The site on this target, a Uma2 family endonuclease from Cyanophyceae, poses a mixed chemical problem. Acidic and basic side chains lie among small nonpolar patches and exposed backbone, so a binder must cover the greasy parts without stranding the polar ones. Our starting point is a 68-residue minibinder with two helices joined by a loop.

Target: MTYVLDRELTFEEYLAYDDGTDTRYELVKGRLVPMNPPRGRHGKVTKRLLVKFDQAIEQQGALWSCRWDVGVRTQKKVVRIPDLVIITHEQEDAIDDISAVVETPPLLIVEVVSPGAENQERDYQDKRKEYLAIGVTEYWLVDPGEQKVIVHLLQGNRYQATEYVGSSTIISVAFPALALTAEQVLKG

Starting binder: MSKKEKKKEKKKQRLAVIELYLKYLLERLQVLEEAKKNGEEVDEEVYEIVLENIAIFAPLYAAAKAKQ

Folding the sequences together gives this model.
Amino acid sequence: MTYVLDRELTFEEYLAYDDGTDTRYELVKGRLVPMNPPRGRHGKVTKRLLVKFDQAIEQQGALWSCRWDVGVRTQKKVVRIPDLVIITHEQEDAIDDISAVVETPPLLIVEVVSPGAENQERDYQDKRKEYLAIGVTEYWLVDPGEQKVIVHLLQGNRYQATEYVGSSTIISVAFPALALTAEQVLKG
Amino acid sequence: MSKKEKKKEKKKQRLAVIELYLKYLLERLQVLEEAKKNGEEVDEEVYEIVLENIAIFAPLYAAAKAKQ
């Protein structure tokens, strides 16, 4: 585990943090954690989903935006930057003139899992618990290593998780007309 | 719309979002409390995160409301 600074930051200090580099950081229990550039397949998956979500938003006339550059505050000293979020225009407007971190849950979050046991535990356990707690209604785990897509739907105090593989058509509550299979998502 | 009017409208929008989310968090807490009371398993980490978020937003809402 590598920390950029030898002290914890407050949320406000995080929002103001600027080391003059292009590195993006998550805030994890008050510590800055650098985000490494993703592998190329990770980017292809993210781009394909972005295009599909934008099309679906337009088709159903939703006042939503699909963003890739927006942080999500999940705890007092925790900010995650998911690969994609679906947020309302109200949430997007609230951050127009400040650091792009929403303090209320997105409607949908996508995390594309990078190789490694630490990344897998983070996305399957740590982030899932955080997103569940703050009330993210739909959480997609896209795992190229395991060749599956898991859609978590919020039901009461837990996520109901459905695993999709191969030619299985993914069921999304946010986008009921989405015609996308697990293999289409994973191929990018 | 003037720069001052745009800023005031953004503050109003943020307060409305905070209020709505605080209500939602309180409802989620109630669901978790009922689950605990009924002997259902509740992830303590999830429960603590909900409590922490309520602790963040309740005073923010109170402070913003007092300024109106």

Every structure and binding outcome here is a prediction from modelled complexes, not a measurement. Mutations are always in the binder, and each round builds on the current lead, the best design so far.

## Round 1

We evaluate R14Y+A35T+N53Y, and the result is predicted to bind far more loosely than the starting design. No reliable pose emerges, so we reason from the old contacts. On helix 1, R14 forms a salt bridge with target E103 and A35 grazes target N157; on helix 2, N53 hydrogen-bonds to the backbone of target T74. Tyrosine lacks arginine's charge and is much bulkier than asparagine, so either swap could be costly.

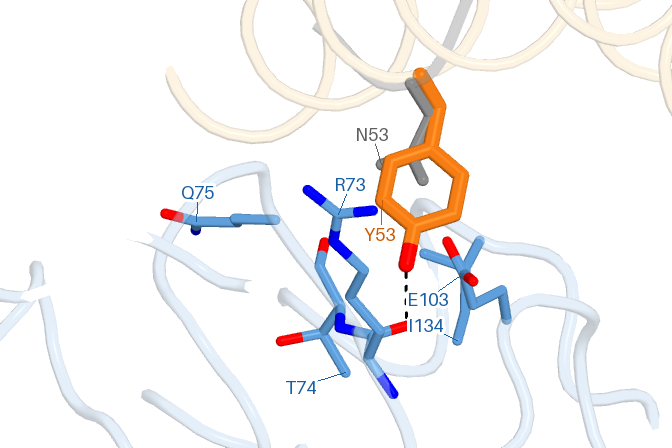
N53Y near target R73, T74 and Q75, with the old side chain gray, the new one orange and target residues blue. These views use one predicted model apiece and draw its polar contacts as dashes; a bond that most other predictions lack is treated as absent in the text.

## Round 2

A16K+Y21F is likely beneficial for binding, and becomes the current lead. Position 16 has no steady contact either way. Binder Y21 rests on target T104 and P105 and hydrogen-bonds to the backbone of I134; F21, without the hydroxyl, packs against I134 instead. A nonpolar ring suits isoleucine, but other hydrogen bonds also disappear, and the contacts do not fully explain the gain.

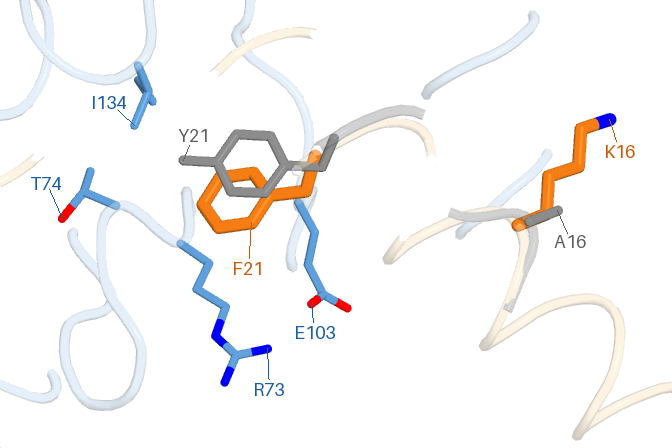
Y21F and A16K near target R73, E103 and I134, with the old binder overlaid on the new pose.

## Round 3

If R14T+I49F is applied, predicted binding falls steeply, and the binder's placement becomes uncertain. Threonine cannot replace the salt bridge from R14 to target E103. I49, on helix 2, nestles among target Q75, K129, E130 and A133, where a rigid ring may not fit.

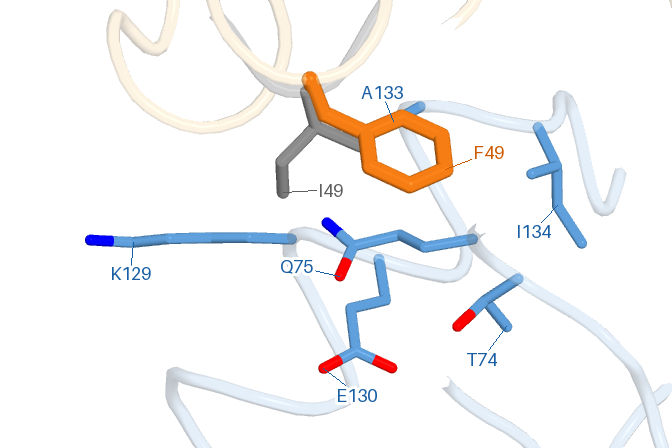
I49F overlaid on the earlier pose, near target Q75, K129, E130 and A133.

## Round 4

R14Q+V17I+V31A compromises predicted affinity. Q14 gives up the bridge to target E103 and only brushes A94, while position 17 moves from target E103 to E90 and T104. Farther along helix 1, A31 loses valine's hold on target G156 and N157. Lost charge pairing and lost packing are both plausible causes.

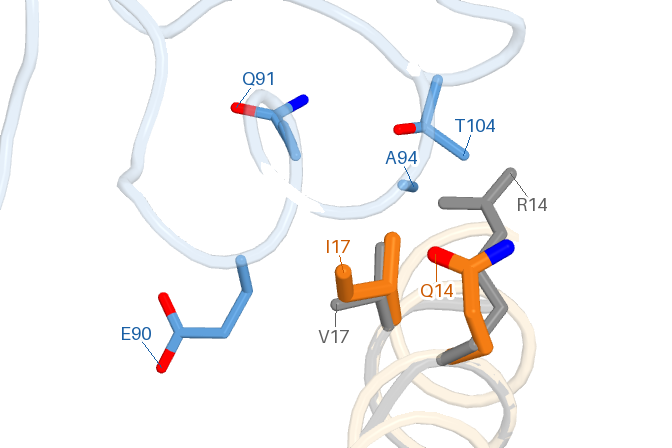
R14Q and V17I near target E90, A94 and T104, with the old binder overlaid on the new pose.

## Round 5

Introducing E41K+I56L lowers the expected affinity. L56 lies against target K76 just as isoleucine does. In the loop, K41 loses the backbone hydrogen bond that E41 makes to target N157. Lysine has the same backbone, so the charge reversal may act by shifting the loop.

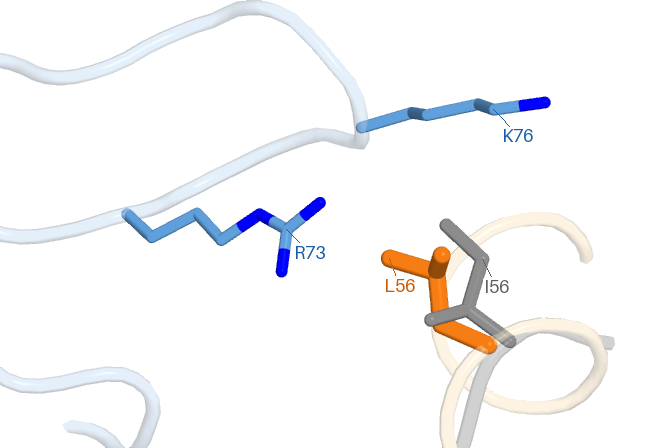
I56L near target R73 and K76, with the old binder overlaid on the new pose.

## Round 6

Y24M+A35D gives a binder predicted to be looser than the current lead. D35 gains a salt bridge with target R158, but M24 trades tyrosine's packing on target T104 and P105 for contact with G135. Aromatic rings sit well against proline, and the new charge pair may not repay that loss.

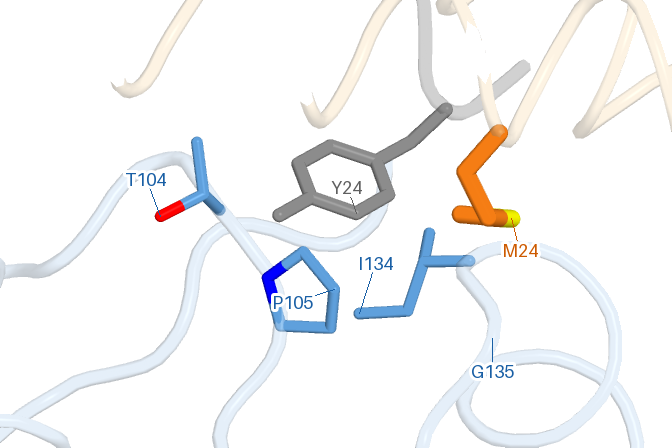
Y24M near target T104, P105 and G135.

## Round 7

E40D+E45S+V50I is likely to be highly detrimental to binding. Binder E45 packs against target K129 and pairs with its charge; the short, neutral S45 scarcely reaches it. Binder D43 loses its packing there too, and D40 drops a marginal contact with target N157. I50 still meets target A133. Letting go of K129 is the most visible explanation, though crowding by I50 remains possible.

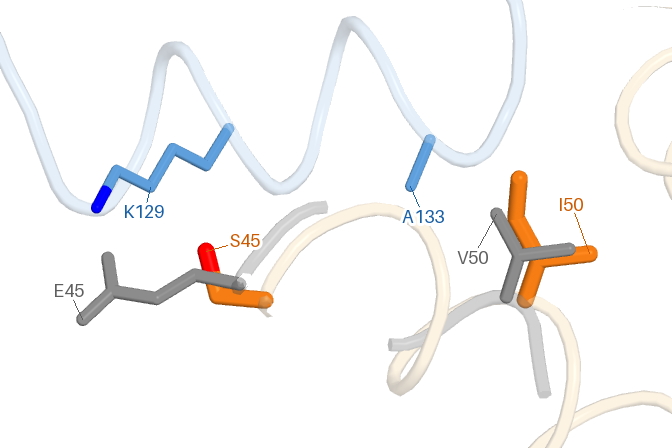
E45S and V50I near target K129 and A133.

## Round 8

With Q13R+V17E+F21E, binding is predicted to go down. R13 gains a salt bridge with target D97. However, E17 puts a negative charge near target E103, and E21 abandons target I134 to lie against that same glutamate. Clustering three acids probably costs more than the bridge returns.

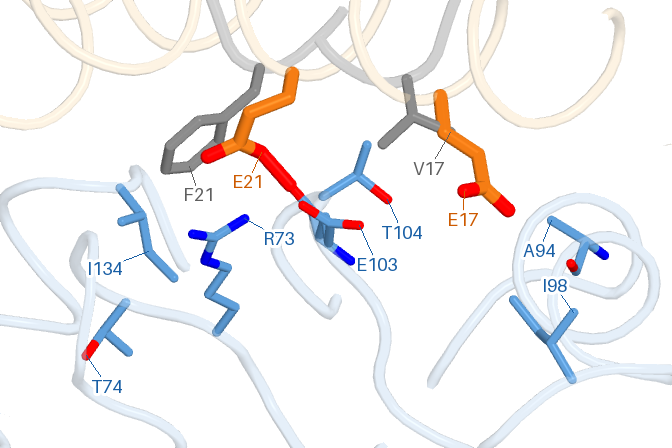
F21E and V17E near target R73, E103 and I134.

## Round 9

K10R+L25Q boosts predicted affinity, and both mutations are carried forward. Position 10 has no lasting contact before or after. L25, on helix 1, only grazes target A133, whereas Q25 hydrogen-bonds to its backbone. Giving exposed backbone a polar partner is the likelier source of the gain, which comes even though binder F21 slips off target I134.

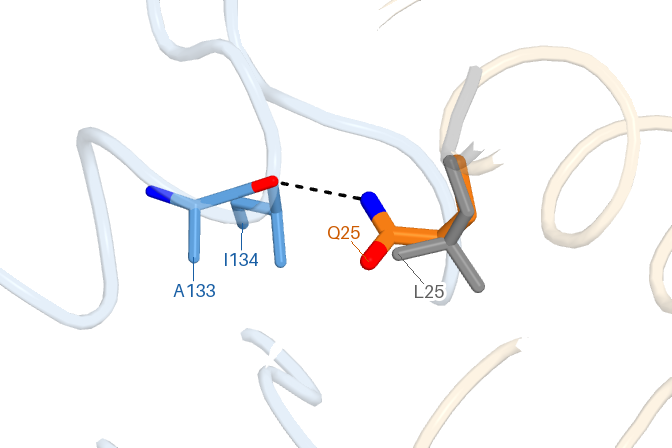
L25Q near target A133 and I134.

## Round 10

Introducing V31T+I49N sharply reduces the expected affinity and leaves no trustworthy pose. Both mutations make a packing side chain polar: V31 covers target G156 and N157, and I49 contacts target Q75, E130 and A133. Burying polar groups without partners could explain the result.

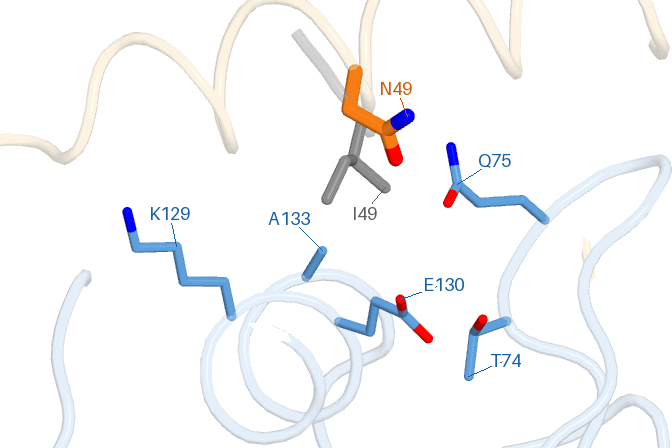
I49N overlaid on the earlier pose, near target Q75, E130 and A133.

## Round 11

Next is V46Y+E52I, predicted to bind much more loosely than the current lead, with no dependable structure. On helix 2, E52 hardly meets target Q75, while V46 fits against target K129, L132 and A133. A tyrosine too large for the valine's space is the stronger suspect.

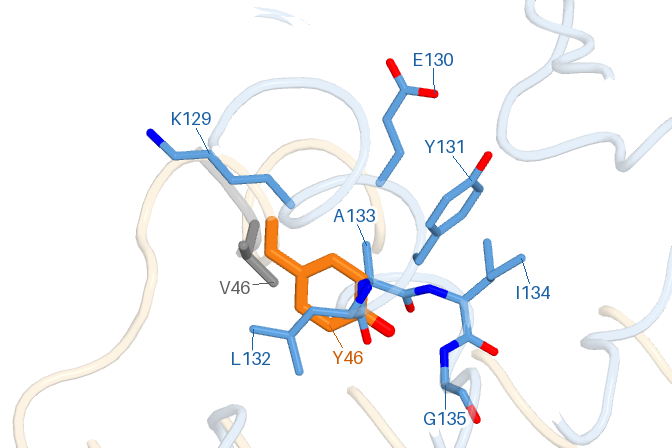
V46Y overlaid on the earlier pose, near target K129, L132 and A133.

## Round 12

F21P+L32V+E45A is likely very damaging to binding, and the model cannot settle on a pose. F21 touches the target only lightly in the current lead, but proline could kink helix 1. Valine shortens the side chain that reaches target N157, and alanine cannot form the salt bridge with target K129. Any of these could contribute.

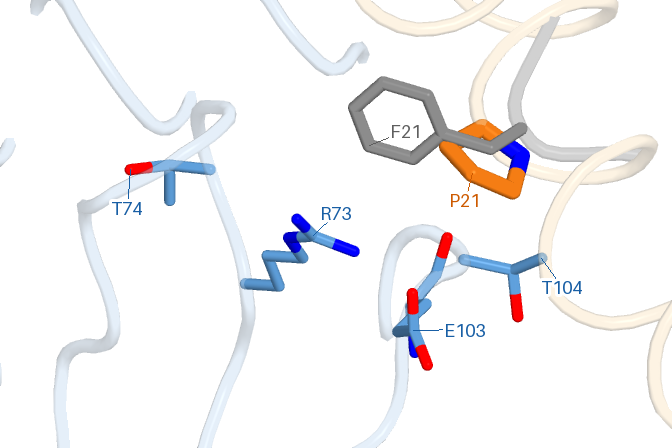
F21P overlaid on the earlier pose, near target R73, T74, E103 and T104.

## Round 13

If R28M+I56H is applied, predicted binding stays about flat, and the current lead is kept. M28 retains arginine's packing on target L154 but loses contact with G135 and the hydrogen bond to the backbone of G156. H56 still lies against target K76. Perhaps the nonpolar length of residue 28 matters more than its charge, or the two mutations offset each other.

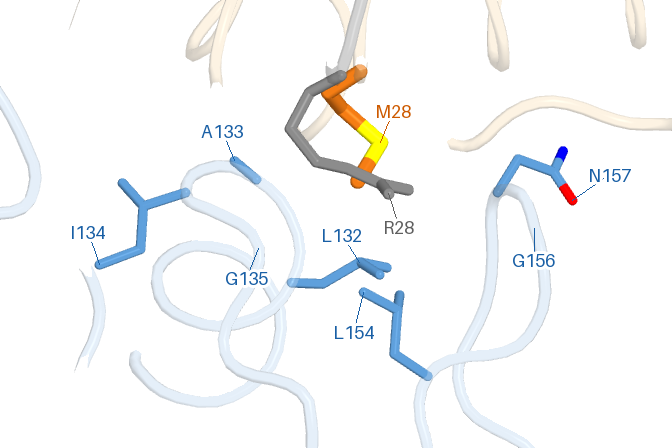
R28M near target G135, L154 and G156.

## Round 14

V17L+E45D+I56F raises predicted affinity and becomes the current lead. D45, though shorter than glutamate, keeps both the packing and the salt bridge with target K129. F56 offers a broad ring to the hydrocarbon part of target K76. L17 swaps valine's packing on target E103 for light touches on A94, I98 and E103. Elsewhere, binder Q13 gains packing on target I98, and binder E41 a backbone hydrogen bond to target R158. No single mutation can be credited.

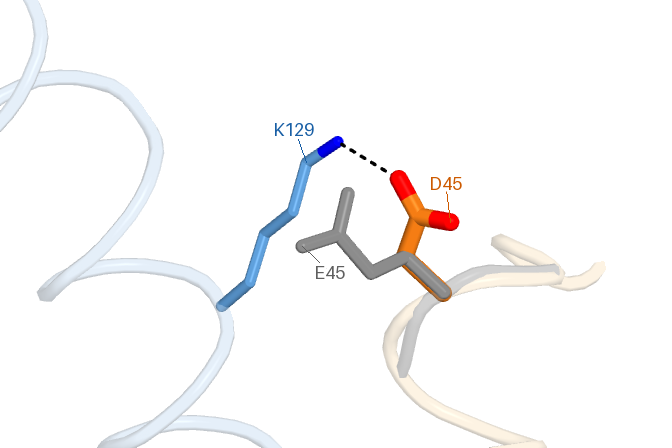
E45D beside target K129.

## Round 15

Introducing V31L+A64I decreases the modelled affinity. Position 64, late in helix 2, stays clear of the target. L31 keeps valine's contact with target G156 but loses N157, and packing shifts along helix 1. The longer side chain may fit this target loop less well.

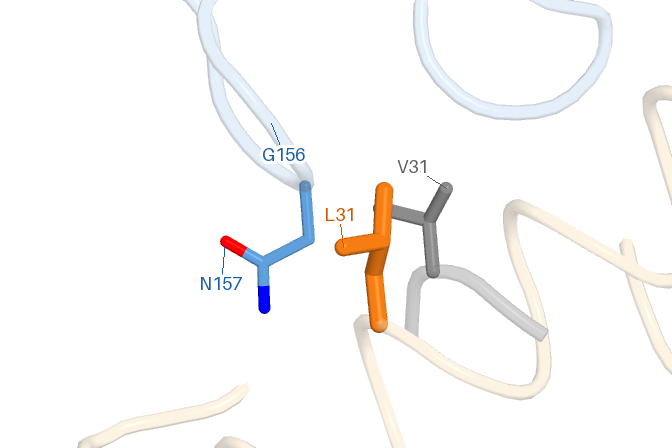
V31L near target G156 and N157.

## What the predictions favor

The best design overall comes from round 14 and carries K10R+A16K+V17L+Y21F+L25Q+E45D+I56F. It is predicted to bind far better than the start, with a confidently modelled interface.

Final binder: MSKKEKKKERKKQRLKLIELFLKYQLERLQVLEEAKKNGEEVDEDVYEIVLENIAFFAPLYAAAKAKQ

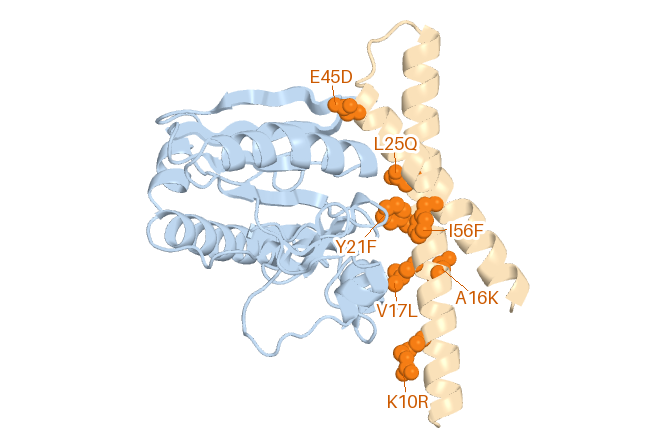
The whole final complex, with the target pale blue, the binder pale orange and side chains that differ from the start as orange spheres.

Because mutations come in groups, preferences at single positions are inferences. The predictions favor compact nonpolar side chains at binder positions 46, 49 and 50, gathered around target A133. They favor valine at 31 against target G156 and N157, and aromatic rings at 21 near target R73 and E103 and at 24 on T104 and P105. Position 56, over target K76, appears more tolerant, with phenylalanine in the best design.

Around this packing, the favored designs keep two charge pairs: binder R14 with target E103, and an acid at 45 with target K129. Binder Q25 and N53 satisfy the target backbone at A133 and T74. R28 does so at G156, although methionine seems acceptable there.

The models argue against bulky rings at 46 or 49, a polar side chain at 49, acids near target E103, proline within helix 1, and removing either charge pair. They also discourage buying a new salt bridge at the expense of established packing.